Client: How can a binder grip a site that mixes greasy side chains with charged ones? My target is the chloroplast ATP synthase epsilon chain, and my binder is an 87-residue minibinder.

Target sequence: MTLNLCVLTPNRIVWDSEVKEIILSTNSGQIGVLANHAPIATAVDIGILKIRLANQWLTMALMGGFARIGNNEITILVNDAEKNSDIDPQEAQQTLEIAEANLRKAEGKRQTIEANLALRRARTRVEALNTI

Starting binder: NKKKKKMKKKLKKLEKLLKDVLKDVQKYLKEAVEKAEEKEEDDDENDEEEIEIALIEELIKILDRIKKSIKKIKKEIEEEEEEEEEQ

Consultant: It must cover the nonpolar surface without burying charges unpartnered. Every structure and outcome here is computed, not measured. Initially, binder helix 1 lies across the target's strands, near Leu8, Phe66 and Arg68. Helix 2 reaches from target Pro10 to a target helix bearing Lys109, Ile113, Leu117, Arg120 and Arg121.

Client: Each trial is compared with the incumbent, the best design so far. The residues that change are the binder's, and the partners they touch are the target's. First, Ala54 only grazes Ile113 and Leu117. How would A54M change engagement?

Consultant: Predicted engagement is about the same, so the starting design stays. Met54 packs against Arg110, Ile113, Glu114 and Leu117, but binder Ile51 loses Asn116 and Leu117, which may cancel the gain.

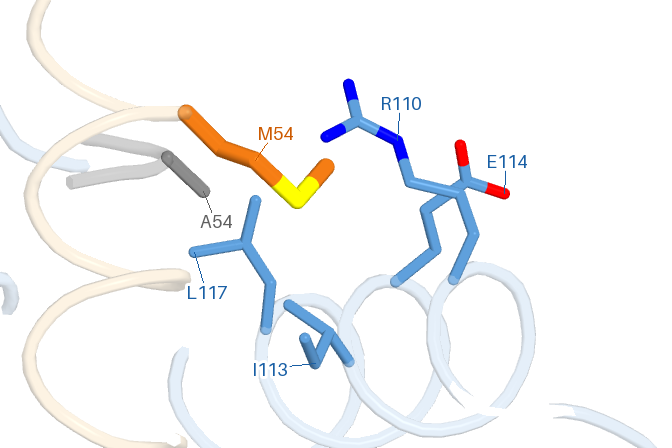
A54M near target Arg110, Ile113, Glu114 and Leu117, with the old side chain gray, the new one orange and target residues blue. These views use one predicted model apiece and draw its polar contacts as dashes; the description keeps to bonds found in a majority of the models.

Client: Asp20 has a backbone hydrogen bond with Arg68, and Ser69 brushes Pro10. Could D20E/S69M weaken the interaction?

Consultant: Unlikely; the prediction is stronger, making this the incumbent. Glu20 packs against Arg68 and forms a salt bridge with it, while Met69 rests on Asn11. Longer reach plausibly helps, though either change could be responsible.

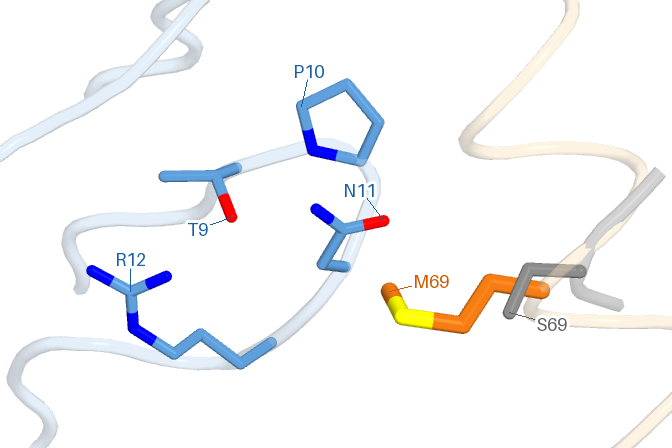
S69M beside target Thr9, Pro10, Asn11 and Arg12.

Client: Glu20 pairs with Arg68, Glu58 with Asn79 and Arg121, and Ile66 touches Pro10. Could E20T/E58D/I66M give a tighter hold?

Consultant: No, the modelled hold is looser. Met66 reaches Leu8, Pro10 and Leu77, but Thr20 cannot form the salt bridge, and Asp58 keeps Arg121 while losing the Asn79 hydrogen bond. Those polar losses may outweigh the added packing.

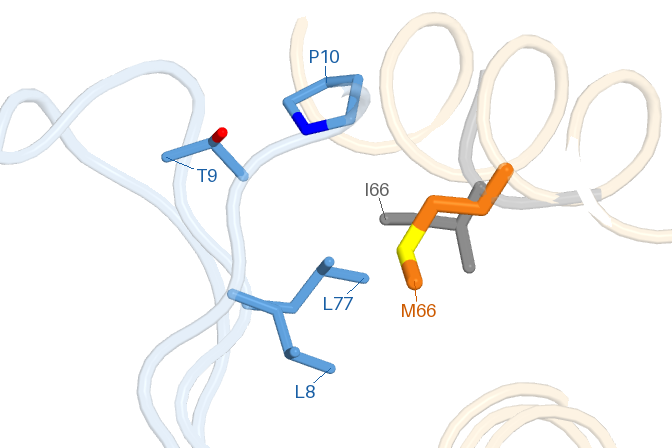
I66M among target Leu8, Thr9, Pro10 and Leu77.

Client: Ala54 still sits lightly against Ile113 and Leu117. Would A54P disrupt binding?

Consultant: Yes, predicted binding suffers. Pro54 makes no steady contact, binder Leu55 loses Ile46 and Leu117, and binder Ile51 loses Asn116. Proline lacks the backbone hydrogen a helix needs, so it probably distorts helix 2.

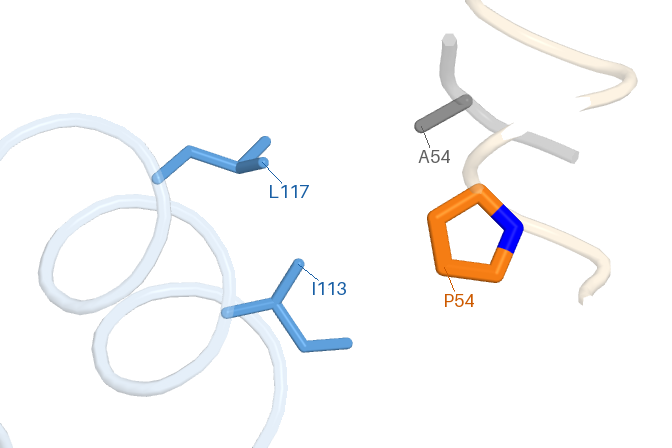
A54P opposite target Ile113 and Leu117.

Client: Lys13 touches Cys6 and bridges to Asp16, while Met69 lies on Asn11. How would K13W/M69H change engagement?

Consultant: It weakens engagement in the model. Trp13 scarcely reaches Cys6, His69 finds no steady partner, and binder Leu14 leaves Leu8. Neither ring seems to replace what the flexible side chains supplied.

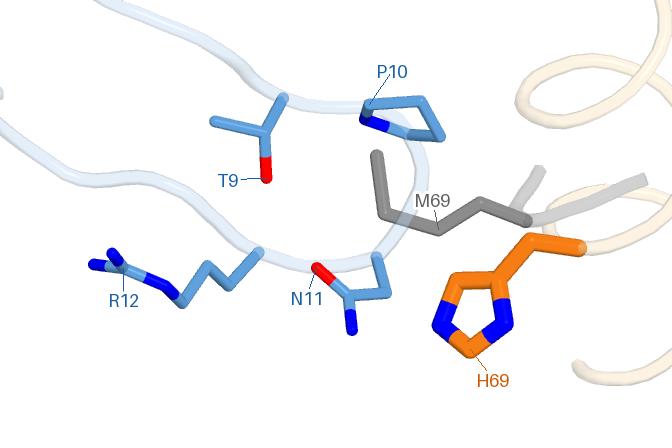
M69H near target Thr9, Pro10, Asn11 and Arg12.

Client: Leu17 packs against Thr75, Ile51 against Ile113, Asn116, Leu117 and Arg120, and Leu63 just grazes Leu77. Could L17W/I51M/L63S weaken the interaction?

Consultant: Yes, the prediction is far weaker, and the binder cannot be placed with confidence, so there are no reliable new contacts. Tryptophan might crowd the interface, or serine might undermine helix packing, but neither is tested alone.

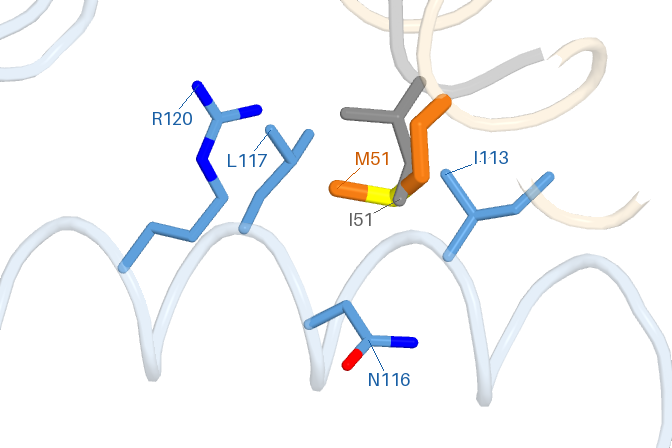
I51M with target Ile113, Asn116, Leu117 and Arg120.

Client: Glu57 has no steady target contact. Could E57K give a tighter hold?

Consultant: Yes, a tighter hold is predicted, and this becomes the incumbent. Lys57 has no steady partner either, and binder Asp24 loses Ala41, so contacts don't explain it. Perhaps lysine eases repulsion within a very acidic stretch of the binder.

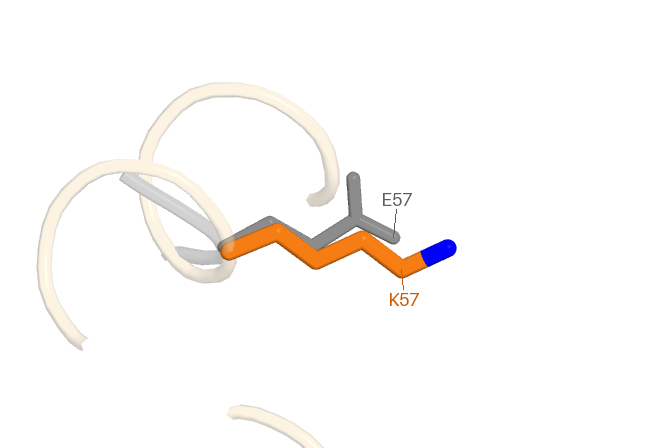
E57K, with no target residue close enough to draw.

Client: Val25 rests on Phe66. Would V25I disrupt binding?

Consultant: Yes, computed binding is weaker. Ile25 adds Leu77, but the pose shifts: binder Lys10 loses Asp16, and binder Lys13 swaps Glu73 for Asp16. In this design, the extra carbon may push helix 1 into a poorer position.

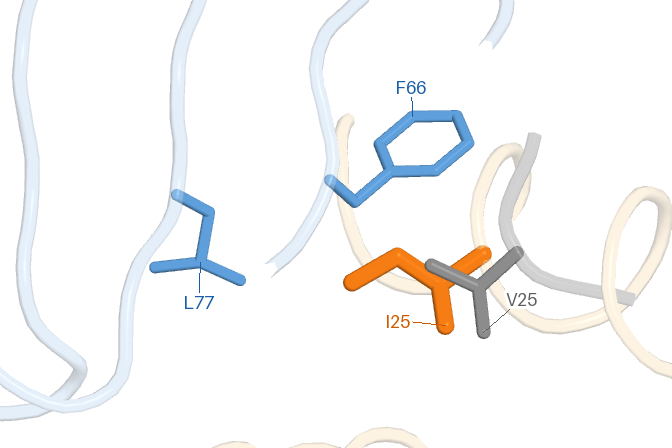
V25I by target Phe66 and Leu77, with the old binder laid onto the new pose.

Client: Binder Ile66 now nestles against Leu8, Thr9, Pro10 and Leu77. How would I66W change engagement?

Consultant: It greatly weakens predicted engagement. Trp66 hydrogen-bonds to the Thr9 backbone but gives up Leu8, while binder Ile62 loses Val78 and binder Leu63 loses Leu77. The large ring probably fits this patch poorly and displaces its neighbours.

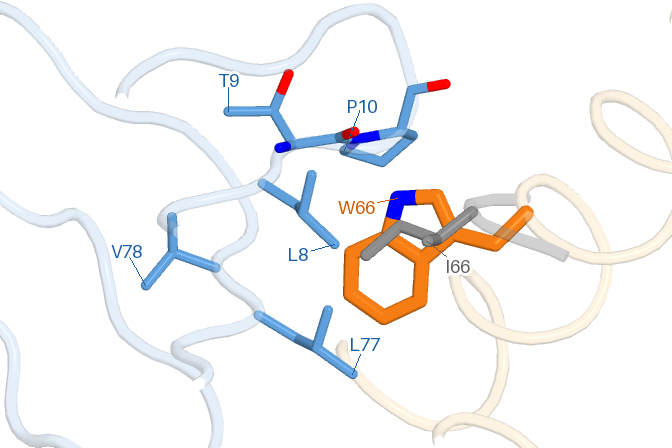
I66W among target Leu8, Thr9, Pro10, Leu77 and Val78.

Client: Asp47 skims Lys109; Ile51 touches Ile113, Asn116, Leu117 and Arg120; and Ile62 touches Pro10, Val78 and Asn79. Could D47Y/I51E/I62T weaken the interaction?

Consultant: Unlikely; it is expected to strengthen it, and all three changes enter the incumbent. Tyr47 packs against Lys109 and Thr112. Glu51 keeps Ile113 and Leu117 and takes over the Arg120 salt bridge from binder Glu48. Thr62 keeps Pro10 and hydrogen-bonds to Asn79. Side chains that offer both carbon and a polar group seem suited to this mixed surface, though their shares can't be separated.

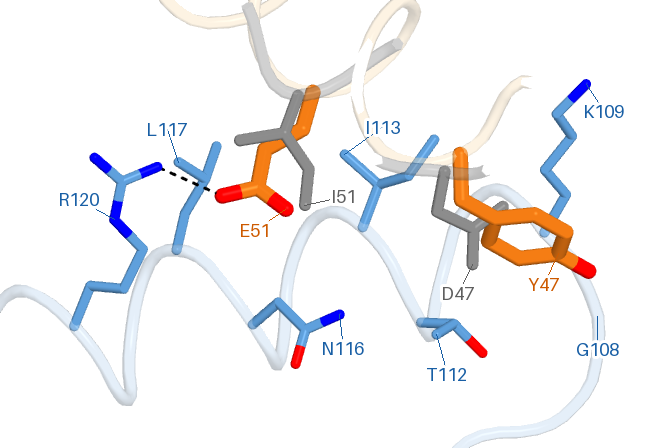
I51E and D47Y along target Lys109, Thr112, Ile113, Leu117 and Arg120.

Client: Val21 touches Phe66, Arg68 and Leu77, and Val25 touches Phe66. Could V21I/V25I give a tighter hold?

Consultant: No, the predicted hold stays similar, and the incumbent remains. Both isoleucines keep the same partners. V25I was unfavorable alone in an earlier design, so its effect apparently depends on its surroundings.

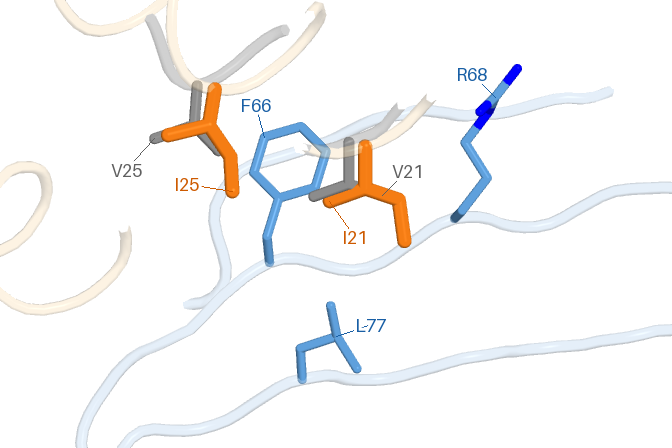
V21I and V25I against target Phe66, Arg68 and Leu77.

Client: Glu51 touches Ile113 and Leu117 and pairs with Arg120, while Thr62 meets Pro10 and Asn79. Would E51V/T62H disrupt binding?

Consultant: Yes, modelled binding declines. His62 retains threonine's contacts, and Val51 keeps the packing but not the salt bridge. That loss is a plausible cause, although binder Tyr28 also leaves Phe66 and binder Asn46 leaves Lys109.

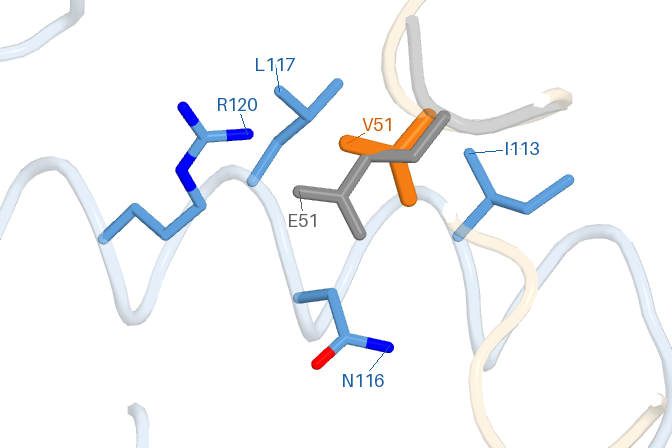
E51V facing target Ile113, Asn116, Leu117 and Arg120.

Client: Glu50 lies against Lys109 and Ile113, Glu51 bridges to Arg120, and Glu58 touches Asn79 and bridges to Arg121. How would E50V/E51H/E58L change engagement?

Consultant: Predicted engagement falls sharply. Val50 and Leu58 have no steady contacts, and His51 merely brushes Ile113. Even helix 1 loses contacts with target Phe66 and Arg68. Removing three acids probably leaves the basic target helix without its complement.

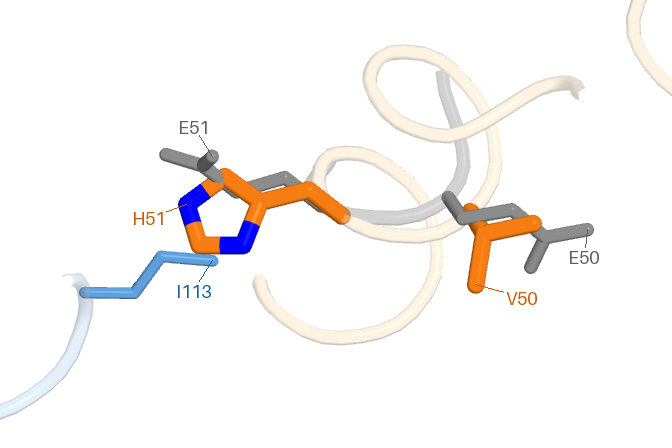
E51H and E50V near target Ile113, with the old binder laid onto the new pose.

Client: Val21 packs against Phe66, Arg68 and Leu77, and Ile66 against Leu8, Thr9, Pro10 and Leu77. Could V21Q/I66M weaken the interaction?

Consultant: Yes, it likely weakens it a great deal. Both replacements keep their partners, and only binder Met69's contact with Arg12 disappears, so contacts explain little. Methionine may fit less snugly than branched isoleucine, or glutamine's amide may be costly to bury.

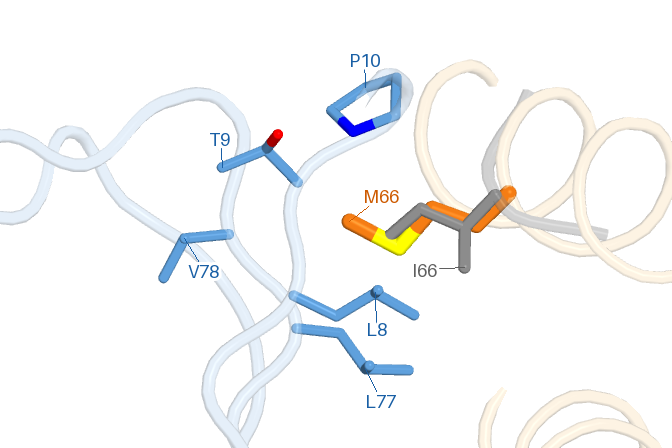
I66M beside target Leu8, Thr9, Pro10, Leu77 and Val78.

Client: Lys13 now forms a salt bridge with Glu73. Could K13R give a tighter hold?

Consultant: No, the computed hold is much the same, so lysine stays. Arg13 makes the same bridge, suggesting that either positive side chain serves.

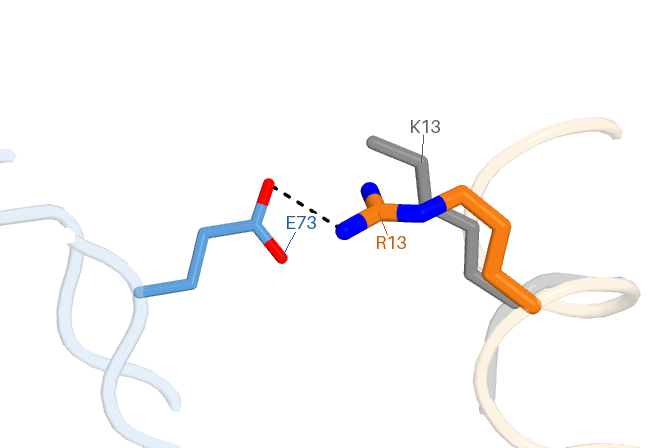
K13R next to target Glu73.

Client: Leu55 touches Ile46 and Leu117, Arg65 touches Pro10, and Ile66 covers Leu8, Thr9, Pro10 and Leu77. Would L55I/R65S/I66T disrupt binding?

Consultant: Yes, severely, according to the prediction. Ile55 keeps its partners and adds Gly64, and Ser65 still meets Pro10, but Thr66 retains only Leu8. A smaller, more polar residue probably covers that patch poorly, though the other changes may contribute.

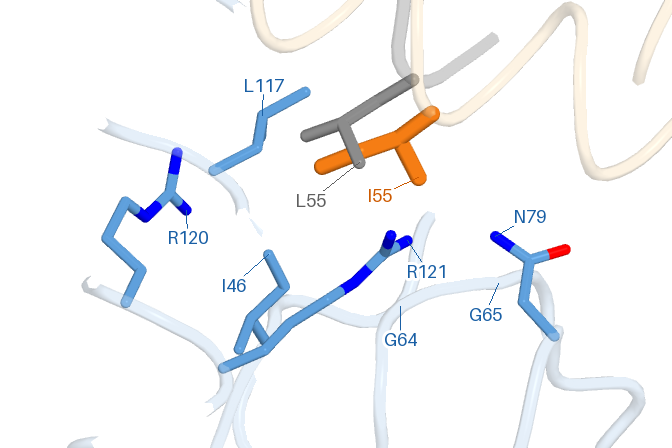
L55I near target Ile46, Gly64 and Leu117.

Client: Val21 lies on Phe66, Arg68 and Leu77, and Leu59 on Gly65 and Phe66. How would V21D/L59M change engagement?

Consultant: It leaves predicted engagement about unchanged, and is not kept. Met59 holds the same partners. Asp21 keeps Phe66, drops Leu77 and forms a salt bridge with Arg68, which may offset lost packing, including binder Leu17's against Arg68 and Thr75.

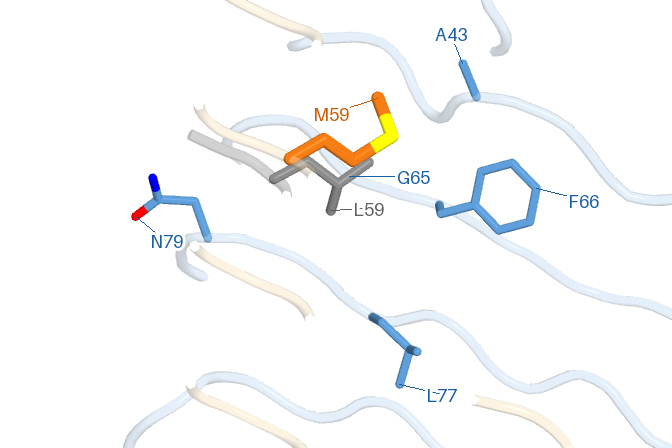
L59M by target Ala43, Gly65, Phe66, Leu77 and Asn79.

Client: Lys10 pairs with Asp16 and Glu20 with Arg68, while Ile66 spans Leu8, Thr9, Pro10 and Leu77. Could K10Q/E20R/I66L weaken the interaction?

Consultant: Yes, the modelled interaction is much weaker. Gln10 has no steady contact, Arg20 turns to Glu73 as binder Lys13 loses it, and Leu66 touches only Leu8. Broken charge pairs and poorer packing could both be to blame.

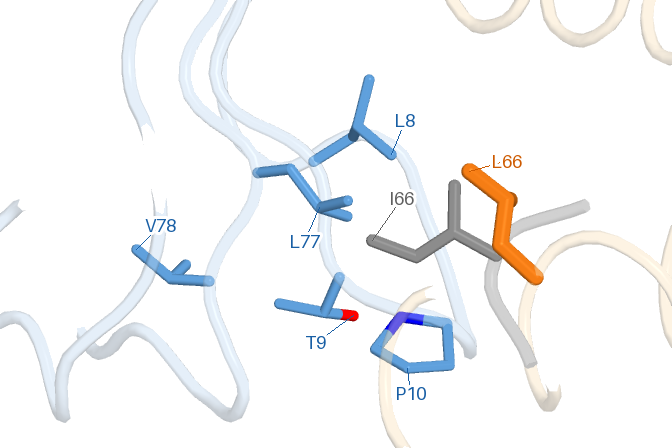
I66L with target Leu8, Thr9, Pro10, Leu77 and Val78.

Client: Which design comes out best overall?

Consultant: The one carrying D20E/D47Y/I51E/E57K/I62T/S69M. Its interface is confidently modelled, and its predicted binding is far better than the starting design's.

Final binder: NKKKKKMKKKLKKLEKLLKEVLKDVQKYLKEAVEKAEEKEEDDDENYEEEEEIALIKELIKTLDRIKKMIKKIKKEIEEEEEEEEEQ

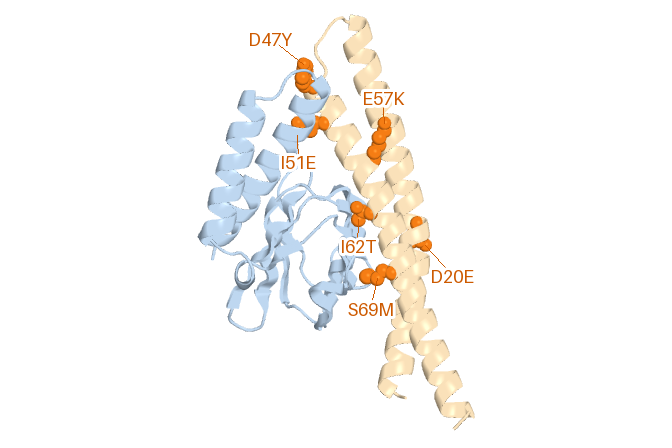
The final complex, with the target pale blue, the binder pale orange and side chains that differ from the start as orange spheres.

Client: So what does this target want from a binder?

Consultant: The predictions favor a nonpolar centre bordered by matched charges. Binder Val21, Val25, Tyr28 and Leu59 cover target Phe66, and Leu55 meets target Ile46 and Leu117. Binder position 66 appears to need isoleucine against target Leu8, Thr9, Pro10 and Leu77. Every trial replacing it fared worse, although only tryptophan was tested alone.

Around that centre, they favor acids at binder positions 20, 24, 51 and 58, facing target Arg68, Arg120 and Arg121, and positive side chains at binder positions 10 and 13, facing target Asp16 and Glu73. Binder Tyr47, Thr62 and Met69 suit the polar edges, though each arrived with other changes, and Lys57 helps without steady contact.

The predictions argue against proline within helix 2, a bulky ring at binder position 66, and stripping away the acids that face the target's basic helix. Extra contacts alone are a poor guide, since a larger side chain can gain partners while its neighbours lose theirs.